A nanobody against a cupin domain, one swap at a time

The starting design was a nanobody, a single antibody domain with three binding loops, CDR1 to CDR3. It had no well-defined way of sitting on its target, a cupin domain-containing protein from Sphaerotilaceae. All structures and changes in binding here were computed, and none was measured.

The target sequence: MALPHARSGEVVDVQPLGARLASGKTAALFKSEDLELMRLVLPAGKALPPHRVPGEITIQCIEGALEVGVEDGSHVLRAGQLLYLRGGVTHGVRALQDCSALVTIALRKQPS

The starting nanobody: EVQLVESGGGLVQAGGSLRLSCVASGIFDYGSSMAWYRQPPGNERDWVATIDRRGHDSADSVKGRFTVSRDNAKNTLYLQMNSLEPEDTATYYCWDMPGIIWGQGTLVTVSS

This is the structural model for those sequences.
């Protein structure tokens, strides 16, 4: 099911899902020319395999806990904590608890 | 509700080429990023290439030989594989990052 994306100036509620977390789904909140924002919802034990994207990203934990793995180690994020990664950094994500996080992606221009 | 279906795999001699396709169907909240992964026999899935709305990147081991692209009108992701080597033998998967879903895979076997 496609959800409507927020428009410029529209308020997006990103508070913890709380009791609704178990039924929550990952979805984009808005997509602009240069940015994407999505809410990532992962049940405990679920993982995103190592990957990289061209642009810069931030991962901000809203509730629960997740681990972000990079080449030189890993970092646990809990509610209120945020991790920045420059473009092209290989990373993976694993939920330590049922969690949700905000992921912002800055889109990088590429040669056509 | 989103389904990803890979196709185009097969047996090919070293030095040959194949083009893989991944068709997205169902209710699709088209994400900024889609990716190809591969799983060599007896190994974990390895990242191959990522494409988003502004650009693409690929693993060093395939750079210059594999090209990722997509046709948004057809909801199709492609992987053009040239100069294939026996080490490229694997099951190839497409992956939709916002949806956190995988296709069923298509097998590529590169004979020496």
């Amino acid at each position: 099911m496609a959800l409507p994306h927020a428009r410029s100036g529209e308020v997006v509620d990103v508070q913890p899902l709380g009791a609704r977390l178990a039924s929550g789904k990952t979805a984009a909140l808005f997509k602009s020319e240069d940015l994407e924002l999505m809410r990532l919802v992962l049940p405990a034990g679920k993982a995103l395999p190592p990957h990289r994207v061209p642009g810069e990203i931030t991962i901000q934990c809203i509730e629960g806990a997740l681990e972000v793995g990079v080449e030189d180690g890993s970092h646990v994020l809990r509610a209120g904590q945020l991790l920045y990664l420059r473009g092209g950094v290989t990373h993976g994500v694993r939920a330590l608890q049922d969690c949700s996080a905000l992921v912002t992606i800055a889109l990088r221009k590429q040669p056509s | 509700e989103v389904q990803l279906v890979e196709s185009g795999g097969g047996l090919v001699q070293a030095g040959g080429s194949l083009r893989l396709s991944c068709v997205a169907s169902g209710i699709f909240d088209y994400g900024s990023s889609m990716a190809w992964y591969r799983q060599p026999p007896g190994n974990e899935r390895d990242w191959v290439a990522t494409i988003d709305r502004r650009g693409h990147d690929s693993a060093d081991s395939v750079k210059g030989r594999f090209t990722v692209s997509r046709d948004n009108a057809k909801n199709t992701l492609y992987l053009q594989m040239n100069s294939l080597e026996p080490e490229d033998t694997a099951t190839y998967y497409c992956w939709d990052m916002p949806g956190i879903i995988w296709g069923q895979g298509t097998l590529v076997t590169v004979s020496s």

Residues are numbered sequentially along each chain, without an antibody numbering scheme. Each mutant was made from the best design so far, called the parent, and compared with it.

With D29E in CDR1, the binder was predicted to grip the target less well. The swap kept the negative charge and lengthened the side chain by one carbon. Neither version had a dependable placement, so no contact could explain the loss.

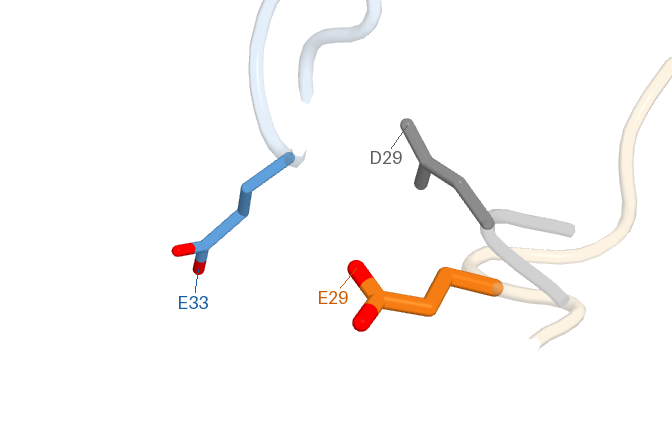
D29E near target Glu33, with the old binder laid onto the new pose; in close-ups the old side chain is gray, the new one orange and the target's residues blue. Here and below, any dashes link polar atoms that lie close in one sampled model; only those that persist from model to model count as bonds in the text.

H56S, in CDR2, underperformed the parent in the prediction. A small hydroxyl side chain replaced an imidazole ring, but the binder still had no settled position, and the cause remained open.

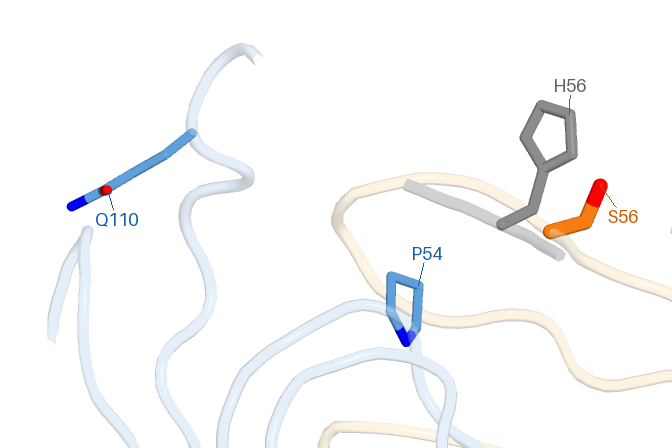
H56S, with target Pro54 and Gln110.

The predicted affinity of the D52S mutant decreased. This swap removed a negative charge from CDR2, again with no reliable interface on which to judge the chemistry.

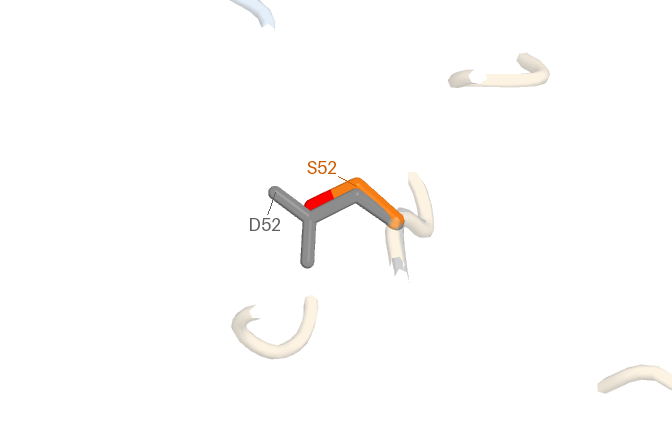
D52S, with the old binder laid onto the new pose and no target residue near enough to draw.

T50R was predicted to make a poorer binder than the parent. It put a long, positive side chain in place of a compact polar one in CDR2. The docking stayed uncertain, and the starting design remained the parent.

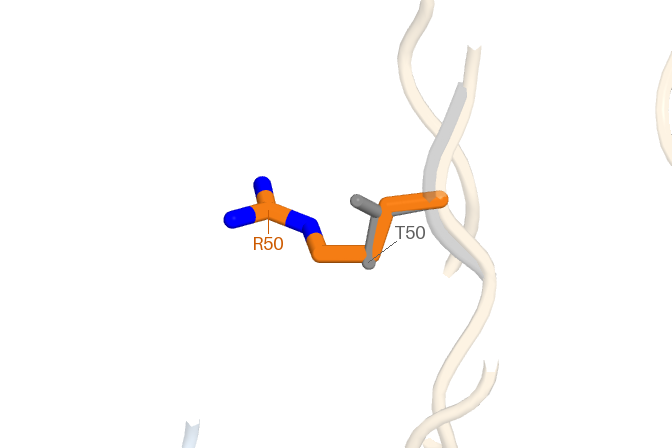
T50R, with the old binder laid onto the new pose and no target residue close enough to show.

With I100N in CDR3, the binder was expected to outbind the parent. It now had a well-defined pose, in which Asn100 lay against Thr26 in a target loop. An amide may suit that polar neighbor better than isoleucine's hydrocarbon, though there were no trustworthy earlier contacts to compare. This mutant became the parent.

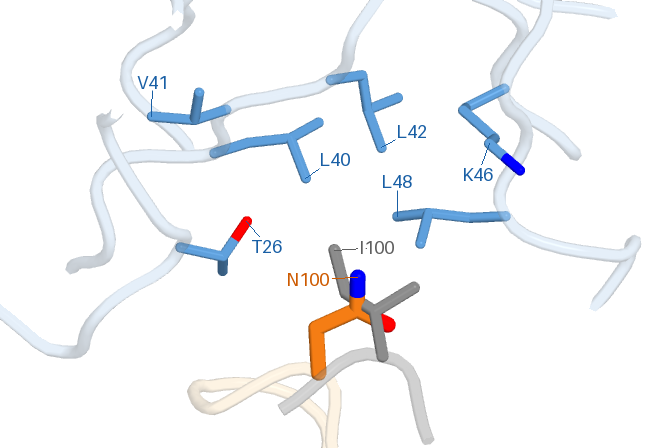
I100N, with target Thr26, Leu40, Val41, Leu42, Lys46 and Leu48.

The modelled H56L complex held about as tightly as the parent's. The binder's His56 had made a backbone hydrogen bond to target Gln110, whereas leucine only grazed target Pro54. That bond seemed to matter little, and the swap was not kept.

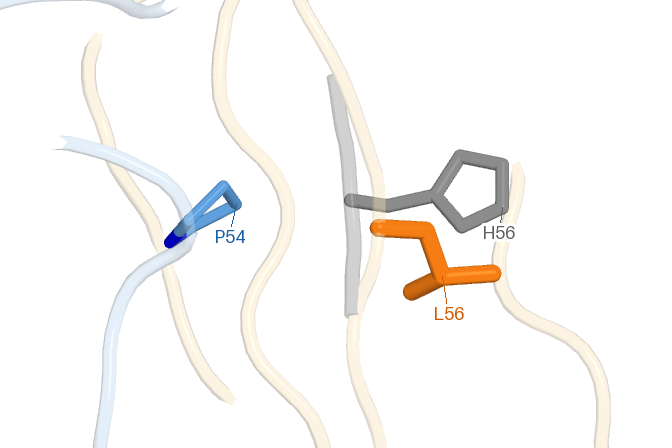
H56L, with target Pro54.

With R53V in CDR2, the predicted grip was far weaker. The binder's Arg53 had rested against Leu107 in a target loop, and with valine the pose became unreliable. Arginine offers a long hydrocarbon stem as well as a charged tip, and short, neutral valine probably could replace neither.

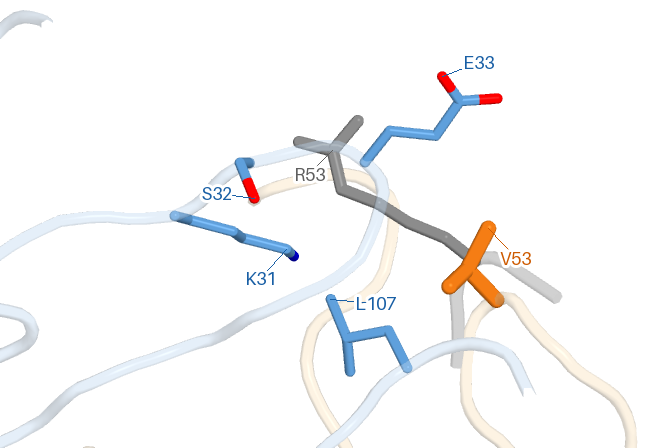
R53V, with target Lys31, Ser32, Glu33 and Leu107.

D29S fell far below the parent in the prediction. The binder's Asp29 had packed against target His5 and Lys31, hydrogen-bonding to the histidine and forming a salt bridge with the lysine. Serine cannot make that bridge, and the binder lost its defined placement. Since glutamate had also done worse in the starting design, length may matter here along with charge.

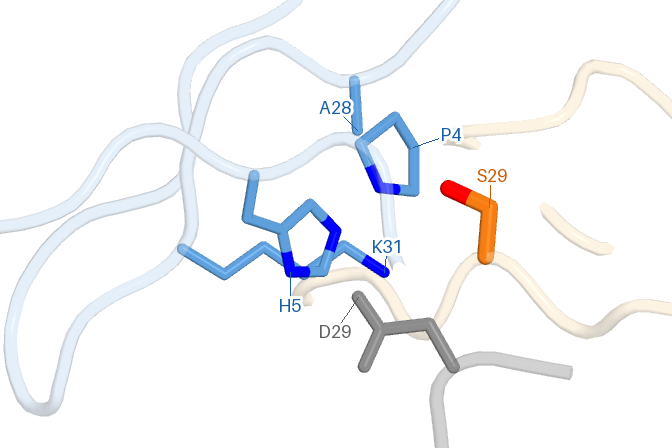
D29S laid onto the earlier design's pose, with target Pro4, His5, Ala28 and Lys31.

Predicted affinity dropped sharply with T50L. The binder's Thr50 had hydrogen-bonded to the backbone of target Arg52 and packed against target Val53. Leucine is larger and has no hydroxyl, and no dependable pose remained. Together with the earlier arginine mutant, this suggested a place for a small polar side chain.

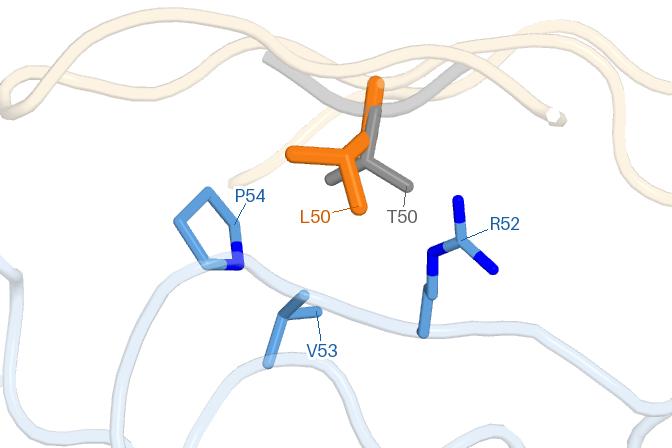
T50L laid onto the earlier design's pose, with target Arg52, Val53 and Pro54.

D52Y was predicted to leave a much poorer binder. The binder's Asp52 had sat against target Leu107, and with tyrosine the docking was uncertain. Crowding is possible, but little serine had also done worse earlier, so aspartate's particular shape or charge may be what counts.

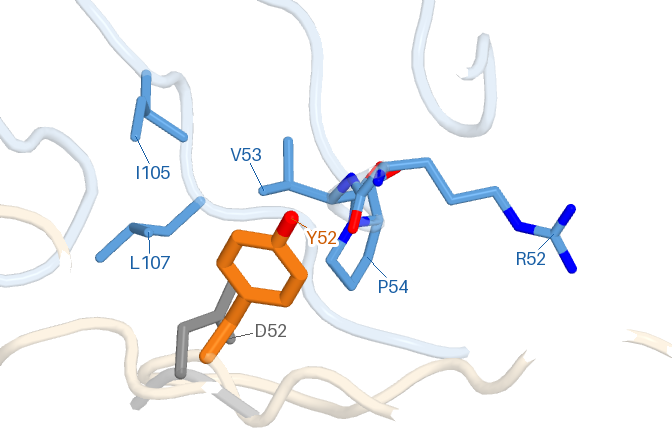
D52Y laid onto the earlier design's pose, with target Arg52, Val53, Pro54, Ile105 and Leu107.

Carrying S32H in CDR1, the binder was expected to underperform the parent. Its Ser32 had hydrogen-bonded to Lys31 on a target strand, and the mutant had no secure placement. Histidine can form hydrogen bonds too, but its ring probably did not fit where the small hydroxyl had.

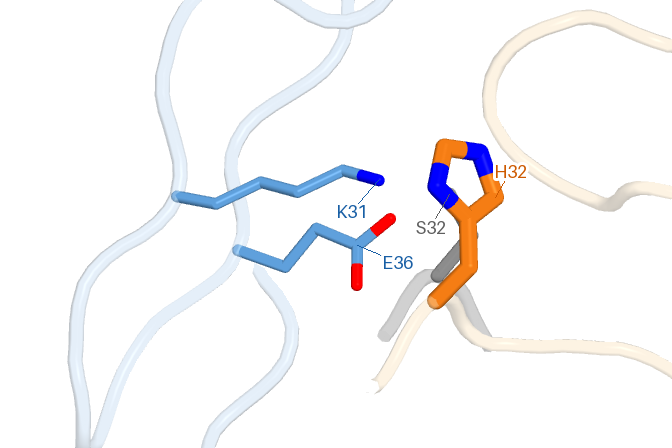
S32H, with target Lys31 and Glu36.

The I27L complex was computed to bind about as tightly as the parent's. Ile27, in the binder's CDR1, had only brushed target Met1 and Leu3, and leucine made no lasting contact. Little seemed to depend on this peripheral position, and isoleucine stayed.

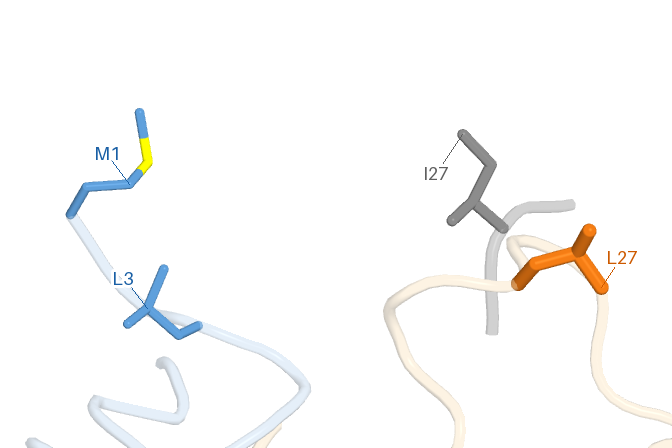
I27L, with target Met1 and Leu3.

With S32R, the binder was predicted to grip far less well. Serine's hydrogen bond to target Lys31 again gave way to an unresolved pose. Both replacements at this position were bulky, and arginine would also bring a positive charge toward the lysine, which may explain its larger penalty.

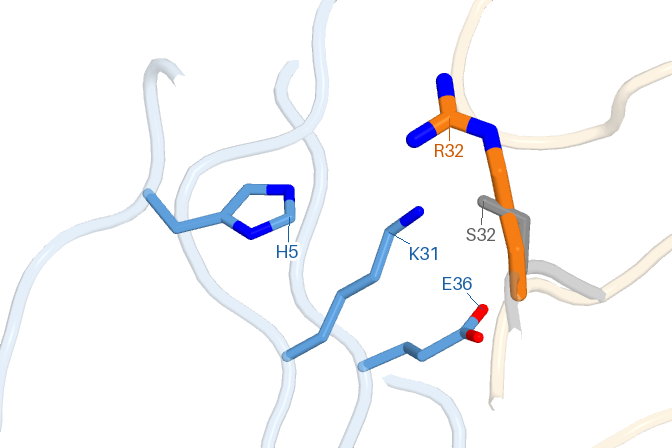
S32R laid onto the earlier design's pose, with target His5, Lys31 and Glu36.

G31E, in CDR1, trailed the parent in the prediction. The binder's Gly31 had made only glancing contact with target Glu36, and the mutant could not be placed reliably. The loop may need glycine's small size or backbone freedom, and a second acid near Glu36 could have added repulsion.

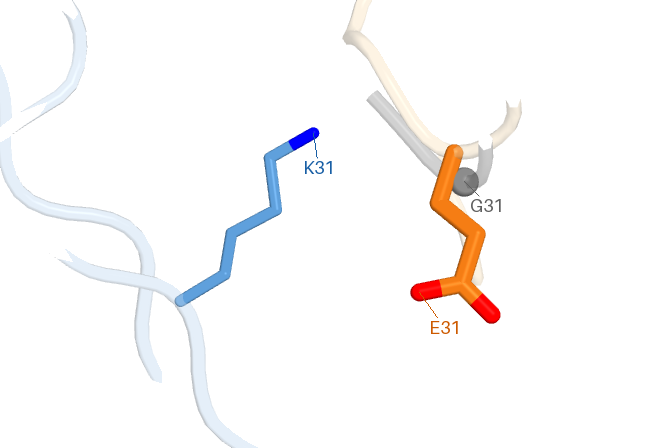
G31E, with target Lys31.

Predicted affinity rose greatly with P98I in CDR3. The binder's Pro98 had packed against target Ala28 and Lys31, while isoleucine packed against target Thr26. Elsewhere, the binder's Ser32 gained a hydrogen bond to target Glu36 as the binder's Ser33 lost its bonds to that residue. The binder's Arg54 gained a backbone-to-backbone hydrogen bond with target Gln110, its His56 came to rest on the same glutamine, and its Asp29 stopped packing on target Lys31.

Replacing proline frees the backbone, and isoleucine adds a branched hydrophobic surface, so the gain may reflect a resettling of the whole interface. This mutant, carrying I100N+P98I, became the parent.

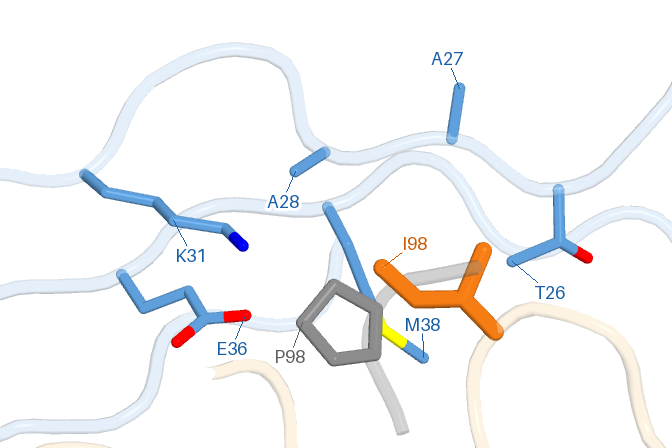
P98I, with target Thr26, Ala27, Ala28, Lys31, Glu36 and Met38.

G31N was predicted to make a poorer binder than this parent. Glycine and asparagine both just skimmed target Lys31 and Glu36, so the contacts did not explain it. A neutral and an acidic replacement had now both lost ground, which pointed to the size or flexibility of glycine itself.

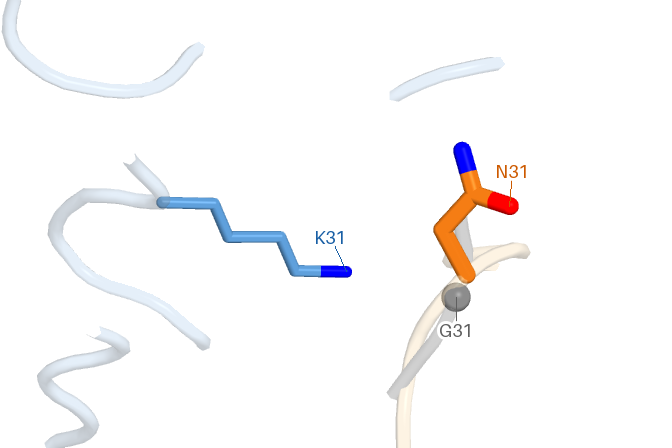
G31N, with target Lys31.

With Y30W in CDR1, the binder was expected to track the parent closely. Its Tyr30 had made a backbone hydrogen bond to target Lys31, which tryptophan touched only lightly. Either aromatic ring appeared acceptable, and tyrosine was retained.

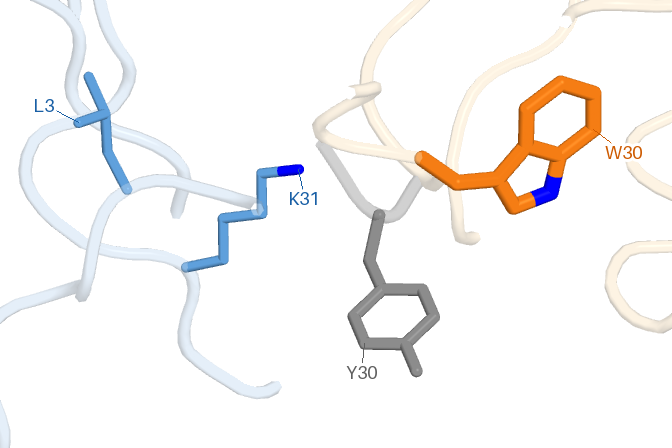
Y30W, with target Leu3 and Lys31.

The modelled I98T complex bound less tightly than the parent's. Threonine still packed on target Thr26, as isoleucine had. The binder's Ile27 gained packing on target Leu3, but its Ser32 lost the hydrogen bond to target Lys31. Threonine is branched like isoleucine, yet smaller and more polar, so this position probably rewarded hydrophobic bulk beyond the mere absence of proline.

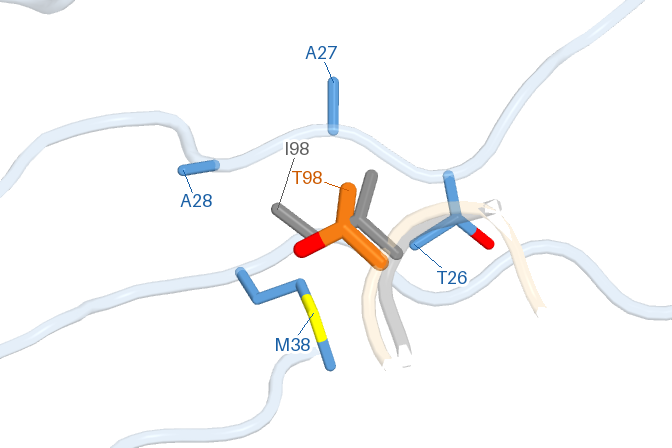
I98T, with target Thr26, Ala27, Ala28 and Met38.

With S33L in CDR1, the binder was predicted to grip the target better. Its Ser33 had scarcely reached target Val53 and Ile105, whereas leucine packed against His51 and Val53 in a target loop. The binder's Arg54 lost its packing on target Lys109, and both it and His56 lost their backbone hydrogen bonds to target Gln110. Filling a largely nonpolar gap apparently outweighed those losses, and the swap was kept.

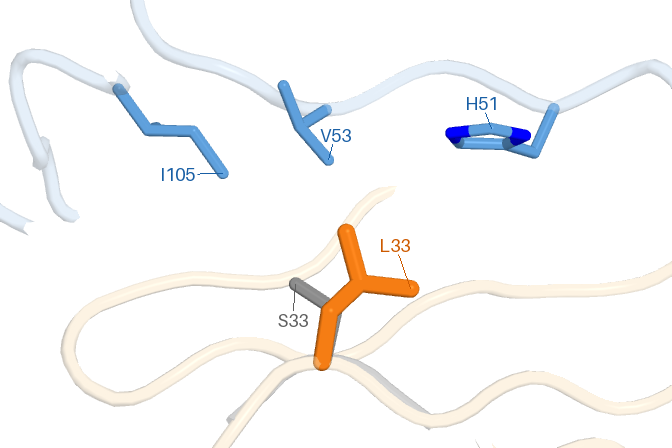
S33L, with target His51, Val53 and Ile105.

The best design overall was thus S33L+P98I+I100N, with a well-defined interface and far better predicted binding than the start.

Its sequence: EVQLVESGGGLVQAGGSLRLSCVASGIFDYGSLMAWYRQPPGNERDWVATIDRRGHDSADSVKGRFTVSRDNAKNTLYLQMNSLEPEDTATYYCWDMIGNIWGQGTLVTVSS

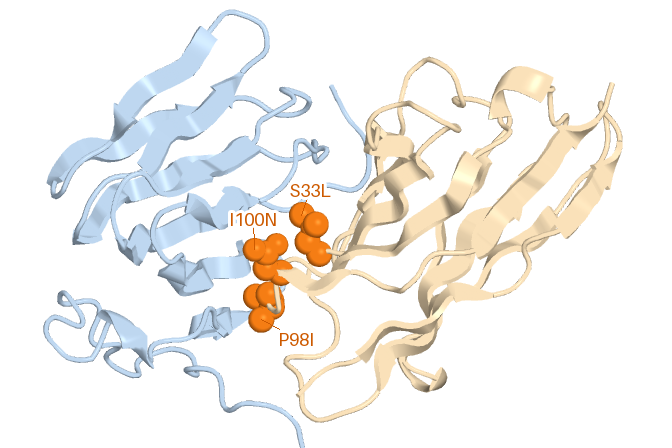
The whole final complex, with the target pale blue, the binder pale orange and the side chains that differ from the start as orange spheres.

On this target, the predictions favored precise polar contacts around target Lys31 and Glu36. In the final complex, the binder's Asp29 formed a salt bridge with Lys31 and a hydrogen bond to target His5, while its Ser32 hydrogen-bonded to both Lys31 and Glu36. Its Arg53 paired with Glu36, bonded to the target backbone at Ser32 and Leu35, and lay against target Leu107, as did the binder's Asp52. The binder's Thr50 hydrogen-bonded to the backbone of target Arg52.

The predictions also favored hydrophobic side chains at two places: binder Leu33 against target His51 and Val53, and binder Ile98 against target Thr26, Ala27 and Met38. At binder position 100 they preferred asparagine, which ended up hydrogen-bonded to the backbone of target Ala47 and packed on target Leu48.

Other contacts were never tested by a swap. The binder's Tyr37, Trp47, Trp95 and Trp102 covered the target from Leu48 to Arg52. Its Asp57 and Asp60 formed salt bridges with target Arg52, and its Arg54 formed one with target Asp34.

Binder positions 27, 30 and 56 tolerated a change without predicted gain, although serine at 56 did worse in the starting design. The predictions argued against adding bulk at binder positions 31, 32 and 50, replacing Asp29 or Asp52, shortening Arg53 to valine, and using proline or threonine at 98. They favored small residues and matched charges at the polar sites, with branched hydrocarbon at 33 and 98.